User: What chemical problem does this site on the putative phage metallopeptidase domain-containing protein pose?

Advisor: It mixes an exposed strand, whose backbone needs hydrogen-bond partners, with greasy patches and charged loops. A binder has to cover the nonpolar surface without stranding the polar groups. All structures and binding outcomes here are predictions, with no measured affinities behind them.

User: I have a 64-residue minibinder as the starting template.

The target is: MKNDVGFVVQQRPYPPDWLFALDTPNFAPAPELWKWIKQIFLNPEHKLFNPDHQHLGAFYYPQIAVIWANGGFRKQGRFVVGQAEKIMINAGGWKKARQEEQYYQWFQTMPEYLITIDAQYAKQSNDVNFCALIEHELYHIAHKLDEWGAPSYNRETGKPKLEIRSHDVEEFVGVVRRYGATSKEIEEMAKAVNSRPEVSKADIYHACGTCYLKVV

The binder is: SVKIKSKGNIFIVQKDDDGKIYLWVFRNSSDEDLFKDGDSVEFEYDDDDYTLVKENGEYRLFKD

The two are predicted to dock like this:
Amino acid sequence: MKNDVGFVVQQRPYPPDWLFALDTPNFAPAPELWKWIKQIFLNPEHKLFNPDHQHLGAFYYPQIAVIWANGGFRKQGRFVVGQAEKIMINAGGWKKARQEEQYYQWFQTMPEYLITIDAQYAKQSNDVNFCALIEHELYHIAHKLDEWGAPSYNRETGKPKLEIRSHDVEEFVGVVRRYGATSKEIEEMAKAVNSRPEVSKADIYHACGTCYLKVV
Amino acid sequence: SVKIKSKGNIFIVQKDDDGKIYLWVFRNSSDEDLFKDGDSVEFEYDDDDYTLVKENGEYRLFKD
């Protein structure tokens, strides 16, 4: 005889519906998305734990803040579906004050880092592609290395030092075709491409919306 | 924890230290769940057999 057991269903967060009702660009703070990130990618007990992001576990929302954005933009002819940035206000006077006021309205403090996710893409994407987008943005917030290549820490707080990191690879296919790998990262990327994906092969094909969104 | 793939979905079943069961659902479709009412999948976890089913739009878990 089969016994019904109690359990809790966990699904990824979605942007709030009200965000799509406005005709102008709008934003919604997403503390629920940071909570979800911590529960899966930063949790060693979860099957989707990724130790490459482990340095982020020492930080709380909104030290690393997350926001949904409705009102996309293009960069070099491509839609931006995700962004990670270090918060630095390079303005003075009332221009600075207005930017600071916006962060205080959203987060009640100044965040150190901000992850922005395009709400339209997040709503349309399947869950595996959404996971890949989130991990893509998490990789941008790297554990800063010292001059010897070891992870560095703030001496007073003991927390990891963070920095924004570019993608592993930025190179033309034509250069690699003519001269082979021009960096270790290109060789490692080729290995990853030729290996079985750790999450799922079929699910990975939907992961990278940002790199393949083009202006038509 | 254990990972199960069925009907394009990835299910991750996890017990905490108190024996509470969490079902994480990662769908491979944006429009509708391809794991439909009446679908089921069996799996083993911690030497026990389980059946995950969908009934009336809700997931239910049975220990065999």
């Amino acid at each position: 005889m089969k016994n019904d057991v109690g359990f809790v269903v966990q699904q990824r967060p979605y942007p709030p519906d009200w965000l799509f009702a406005l005709d102008t660009p709008n934003f919604a703070p997403a503390p629920e998305l940071w909570k979800w990130i911590k529960q899966i990618f930063l949790n060693p007990e979860h099957k989707l734990f990724n130790p490459d992001h482990q340095h982020l576990g020492a930080f709380y929302y909104p030290q690393i803040a997350v926001i949904w954005a409705n009102g996309g933009f293009r960069k070099q002819g491509r839609f931006v579906v995700g962004q990670a940035e270090k918060i630095m206000i390079n303005a003075g006077g009332w221009k600075k004050a207005r930017q600071e006021e916006q962060y205080y309205q959203w987060f009640q403090t100044m965040p150190e880092y901000l992850i922005t996710i395009d709400a339209q893409y997040a709503k349309q994407s399947n869950d595996v592609n959404f996971c890949a987008l989130i991990e893509h943005e998490l990789y941008h917030i790297a554990h800063k290395l010292d001059e010897w290549g070891a992870p560095s820490y703030n001496r007073e707080t003991g927390k990891p030092k963070l920095e924004i990191r570019s993608h592993d690879v930025e190179e033309f296919v034509g250069v690699v075709r003519r001269y082979g790998a021009t960096s270790k990262e290109i060789e490692e990327m080729a290995k990853a491409v030729n290996s079985r994906p750790e999450v799922s092969k079929a699910d990975i094909y939907h992961a990278c919306g940002t790199c393949y969104l083009k202006v038509v | 924890s254990v990972k199960i793939k069925s009907k394009g979905n990835i299910f991750i079943v996890q017990k905490d230290d108190d024996g509470k069961i969490y079902l994480w659902v990662f769908r491979n479709s944006s429009d509708e769940d391809l794991f439909k009412d009446g679908d089921s999948v069996e799996f083993e976890y911690d030497d026990d057999d389980y059946t995950l089913v969908k009934e009336n739009g809700e997931y239910r878990l049975f220990k065999d």

How do they meet?

Advisor: The binder's third strand pairs with target Val8 and Gln10, and its sixth with target Asn3 and Val5. Each mutant is compared with the template, meaning the best binder so far.

User: What does leucine in place of Arg27 do?

Advisor: Predicted binding is far weaker, and no reliable pose emerges. This loop arginine forms a salt bridge with target Asp127 and hydrogen bonds to target Tyr14. Leucine can do neither, which probably explains the loss.

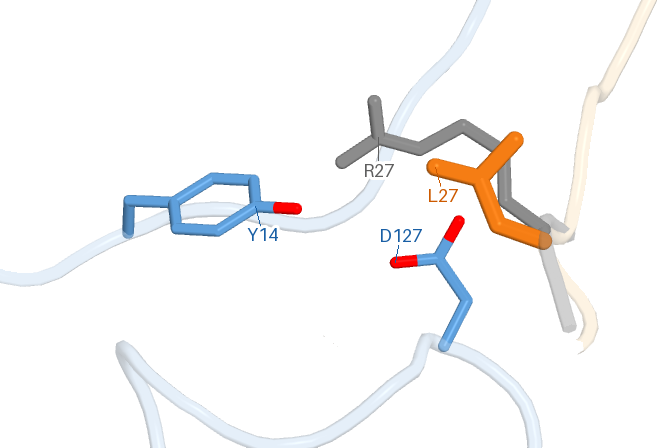
Leucine in place of Arg27, laid onto the template's pose near target Tyr14 and Asp127, with the old side chain gray, the new one orange and target residues blue. In every panel, a dashed line is a polar contact in that particular model; the description keeps to bonds found in a majority of the models.

User: And asparagine in place of Ser30, in the same loop?

Advisor: It is computed to be very unfavorable, leaving the docking uncertain. Ser30 only grazes target Gln124, Ser125 and Asn126, so its contacts do not explain the drop.

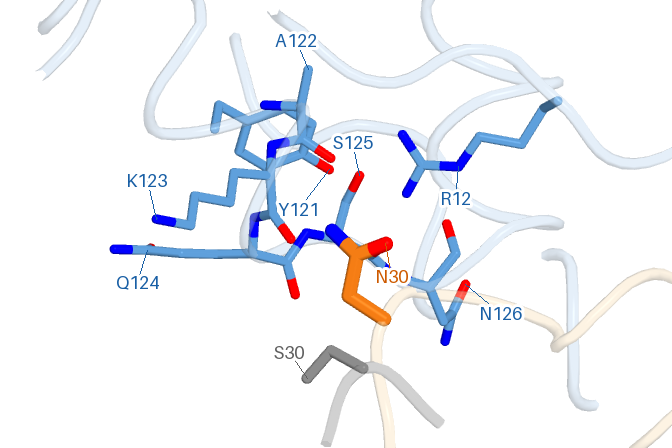
Asparagine in place of Ser30, overlaid on the template's pose beside target Gln124, Ser125 and Asn126.

User: What about alanine in place of Tyr59 and tyrosine in place of Lys63, on the sixth strand?

Advisor: The pair is predicted to be very harmful, with no convincing complex. Tyr59 rests against target Phe7, a contact alanine is probably too short to keep, while Lys63 pairs with target Asn3 through its backbone. Either mutation could be responsible.

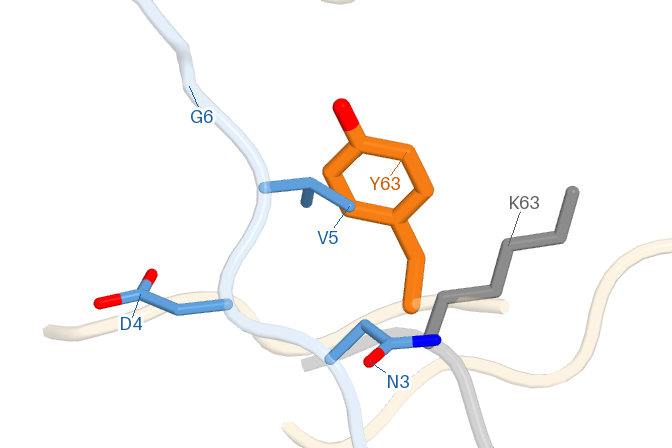
Tyrosine in place of Lys63, laid onto the template's pose near target Asn3, Asp4 and Val5.

User: Suppose we put phenylalanine in place of Leu23, alanine in place of Phe26 and arginine in place of Lys63.

Advisor: Predicted binding is much weaker, and the placement is unreliable. Leu23 lies against target Phe7 within the strand pairing, where a ring might crowd. Phe26 covers target Ile40, Leu48, Asp127 and Cys131, so alanine would likely leave a hollow. This mutant cannot separate those effects from the change at 63.

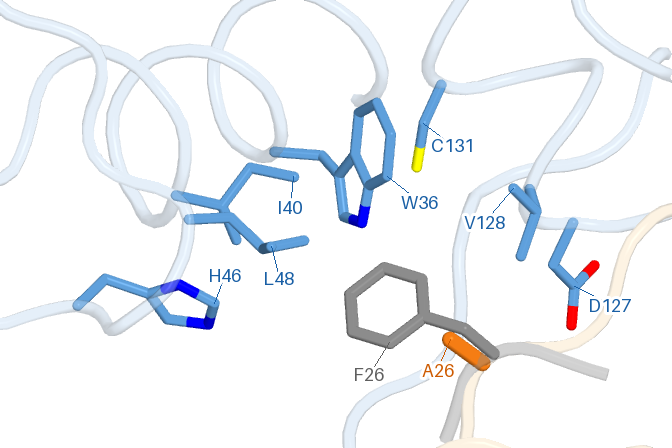
Alanine in place of Phe26, overlaid on the template's pose among target Ile40, Leu48, Asp127 and Cys131.

User: How does threonine in place of Tyr22, on the third strand, fare?

Advisor: Predicted binding is stronger, and this becomes the template. Tyrosine touches target Val8 and Gln10, whereas threonine touches only Gln10. Beta-branched residues favor strands, so threonine may steady the pairing enough to outweigh the lost contact.

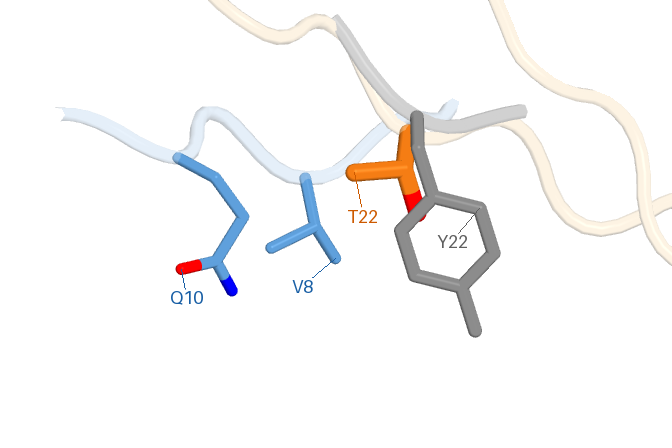
Threonine in place of Tyr22, with target Val8 and Gln10.

User: And tryptophan in place of Tyr59?

Advisor: It is computed to be strongly unfavorable, with no dependable pose. The bulkier ring may not fit where tyrosine meets target Phe7. Together with the alanine-containing mutant, this suggests the position needs a side chain of about tyrosine's size and shape.

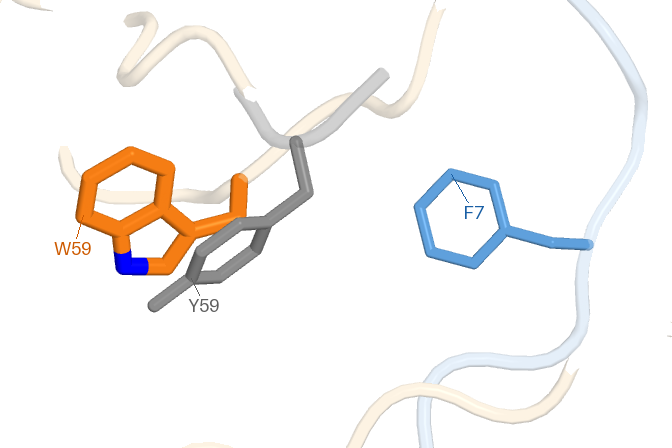
Tryptophan in place of Tyr59, beside target Phe7.

User: What happens with phenylalanine in place of Ile10 and leucine in place of Trp24?

Advisor: Predicted binding is weaker. On the second strand, Phe10 keeps target Val199 and adds Ser200. On the third, Leu24 keeps target Gln10 and Ile40 and gains Leu48, but gives up Gln39 and His46. Binder Phe26 also slips off target Ile40. Losing the broad tryptophan ring may be the cost, though neither mutation is tested alone.

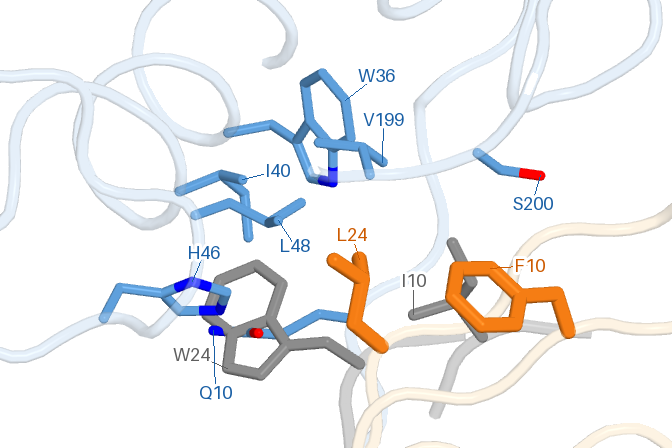
Leucine in place of Trp24 and phenylalanine in place of Ile10, with target Gln10, Ile40, His46, Leu48, Val199 and Ser200.

User: What about aspartate in place of Glu42 and arginine in place of Lys63?

Advisor: Together they are predicted to be helpful, and both join the template. Position 42, on the fourth strand, has no lasting target contact either way. Arg63 keeps the backbone bond to target Asn3 and also leans on target Val5. Elsewhere, binder Lys3 gains a hydrogen bond to target Val199, while Ile10 loses touch with it. The credit cannot be divided, but arginine at 63 looks an unlikely culprit for the earlier triple mutant.

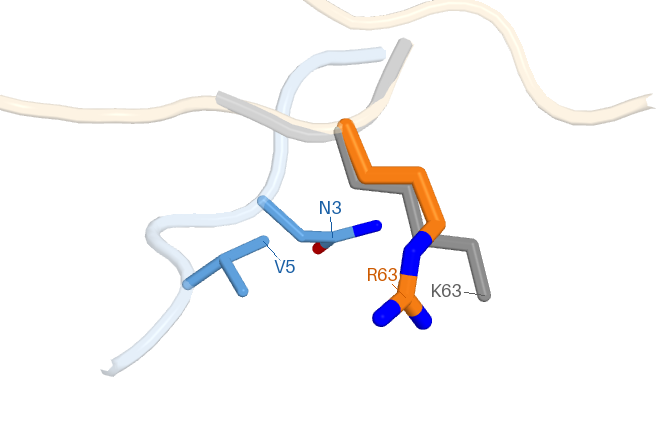
Arginine in place of Lys63, with target Asn3 and Val5.

User: And leucine in place of Lys3, on the first strand?

Advisor: It is computed to be favorable and is carried forward. Lysine hydrogen bonds to the backbone of target Glu198 and Val199; leucine instead rests against target Lys47. Binder Lys5 takes over the bond to Val199, and Ile10 regains its contact there. Leucine plausibly suits the hydrocarbon stem of Lys47 while removing a nearby positive charge.

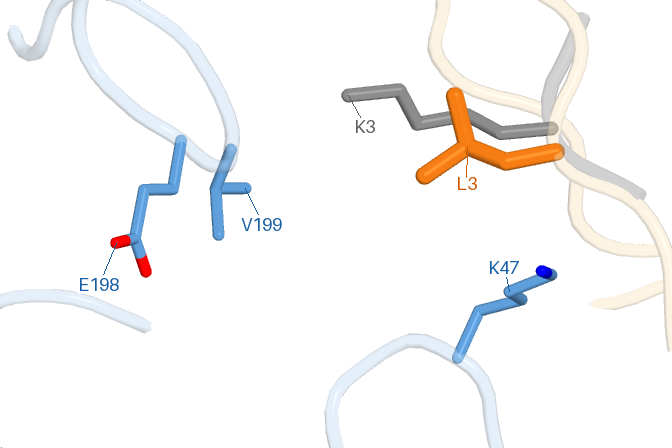
Leucine in place of Lys3, with target Lys47, Glu198 and Val199.

User: What does arginine in place of Glu44 do?

Advisor: It is predicted to be harmless but no help, so the template stays. Neither residue at this fourth-strand position holds a contact with the target, which probably explains why reversing the charge matters so little.

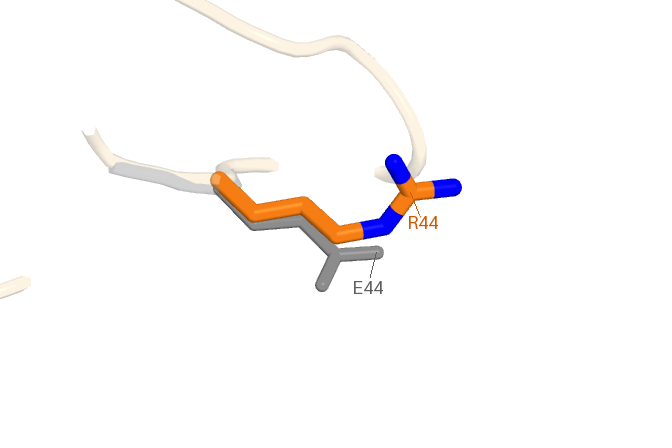
Arginine in place of Glu44, with no target residue close enough to draw.

User: How about arginine in place of Lys5, serine in place of Val53 and methionine in place of Leu61?

Advisor: Predicted binding is stronger, and the template takes all three. Arg5 keeps the bond to the backbone of target Val199, and position 53, on the fifth strand, stays clear of the target. Met61, like leucine, pairs with target Val5 and nestles against Val5 and Phe7. Binder Tyr50 now reaches Val5 too. Flexible methionine might let that patch settle, but no mutation is isolated.

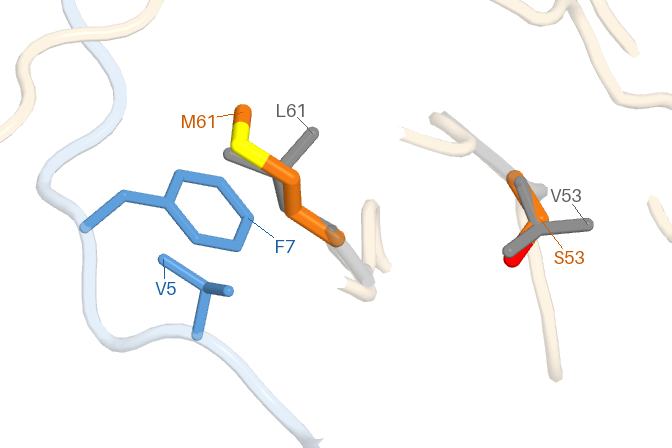
Methionine in place of Leu61 and serine in place of Val53, with target Val5 and Phe7.

User: And leucine in place of Lys20, on the third strand?

Advisor: Predicted binding is essentially unchanged, and Lys20 stays. Lysine has no regular target partner, and leucine only brushes target Val8, presumably burying too little surface to matter.

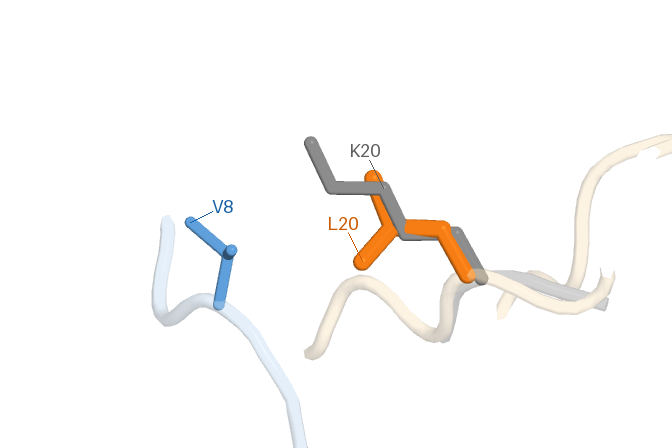
Leucine in place of Lys20, near target Val8.

User: What about threonine in place of Phe26 and glutamine in place of Phe62?

Advisor: The combination is predicted to be severely harmful, with no trustworthy pose. Phe26 sits among target Ile40, His46, Leu48, Asp127 and Cys131, and Phe62 lies along target Lys2, Asn3 and Asp4. Both rings give way to smaller polar groups, so lost packing at either could account for it.

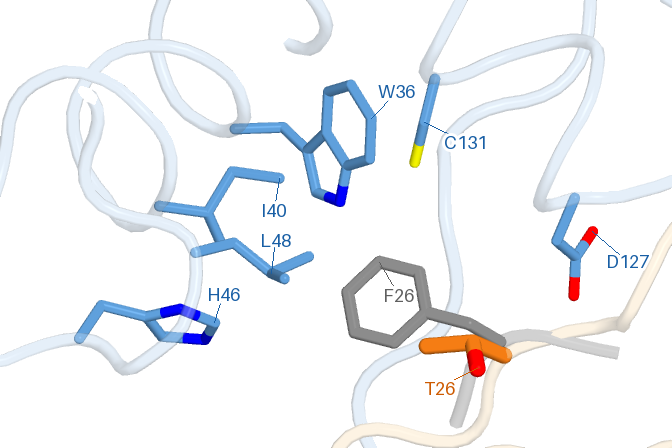
Threonine in place of Phe26, laid onto the template's pose among target Ile40, His46, Leu48, Asp127 and Cys131.

User: Suppose we put aspartate in place of Asn28 and threonine in place of Asp49.

Advisor: Predicted binding is about the same, so neither is kept. In the loop, Asp28 still touches target Val128 but trades a hydrogen bond to target Asn126 for one to Ser200, perhaps an even exchange. Position 49, on the fifth strand, has no stable target contact before or after.

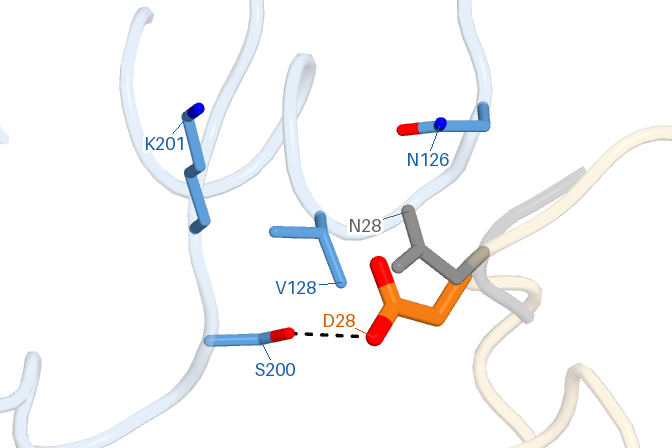
Aspartate in place of Asn28, with target Asn126, Val128 and Ser200.

User: What happens with arginine in place of Leu23 and tyrosine in place of Phe62?

Advisor: This is computed to be highly unfavorable, and the binder finds no clear placement. Arginine would bring a charge to where leucine meets target Phe7, possibly disturbing the pairing with target Val8 and Gln10. Tyrosine adds only a hydroxyl near target Lys2 to Asp4, but it cannot be ruled out.

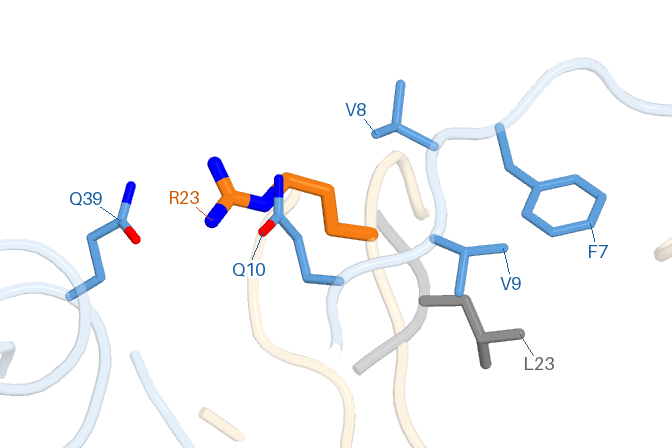
Arginine in place of Leu23, overlaid on the template's pose near target Phe7, Val8 and Gln10.

User: And leucine in place of Ile10, lysine in place of Gln14 and tryptophan in place of Phe26?

Advisor: Predicted binding is far weaker. Leu10 only skims target Val199 and Leu48. Lys14 replaces a hydrogen bond to the backbone of target Glu45 with a salt bridge to that residue, and Trp26 reaches target Trp36 but loses His46. Binder Thr22 and Val25 both let go of target Gln10, Val25 losing a backbone bond. The larger ring may pry the strands apart, though the other mutations could contribute.

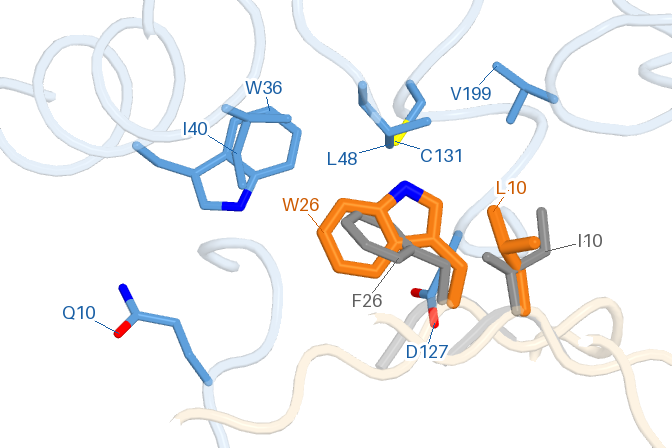
Tryptophan in place of Phe26 and leucine in place of Ile10, with target Gln10, Trp36, Ile40, Leu48 and Val199.

User: Which design comes out best?

Advisor: The template carrying Leu3, Arg5, Thr22, Asp42, Ser53, Met61 and Arg63. Its predicted binding is far stronger than the starting binder's, and its interface is modelled with confidence.

Its sequence is: SVLIRSKGNIFIVQKDDDGKITLWVFRNSSDEDLFKDGDSVDFEYDDDDYTLSKENGEYRMFRD

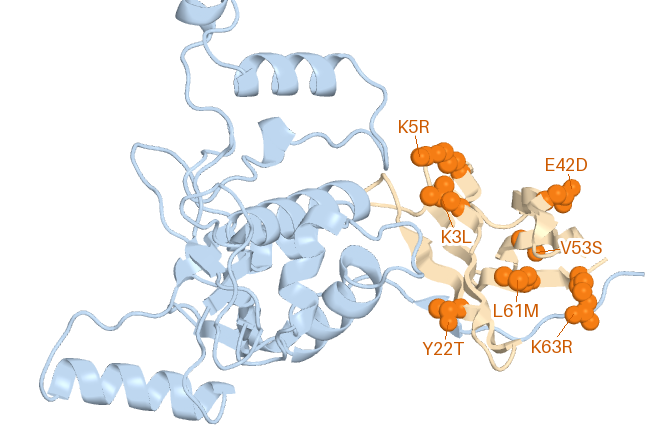
The whole final complex, with the target pale blue, the binder pale orange and side chains that differ from the start as orange spheres.

User: So what does this target want from a binder?

Advisor: The predictions favor intact backbone pairing, through binder residues 21, 23 and 25 with target Val8 and Gln10, and through 61 and 63 with target Val5 and Asn3. Single mutants support arginine at 27 for target Asp127, tyrosine at 59 against target Phe7, serine at 30, threonine at 22 and leucine at 3 against target Lys47.

Combined mutants suggest, less firmly, keeping Leu23 by target Phe7, Trp24 and Phe26 over the patch around target Ile40, and Phe62 along the target's first residues. Arginine at 5 and 63 and methionine at 61 fit well.

The predictions argue against removing the charge at 27, enlarging 30 or 59, resizing the ring at 26, or putting bulk or charge at 23. Changes at peripheral positions 20, 44 and 49 show little effect, and a new salt bridge or extra contact is not expected to make up for disturbed strand pairing.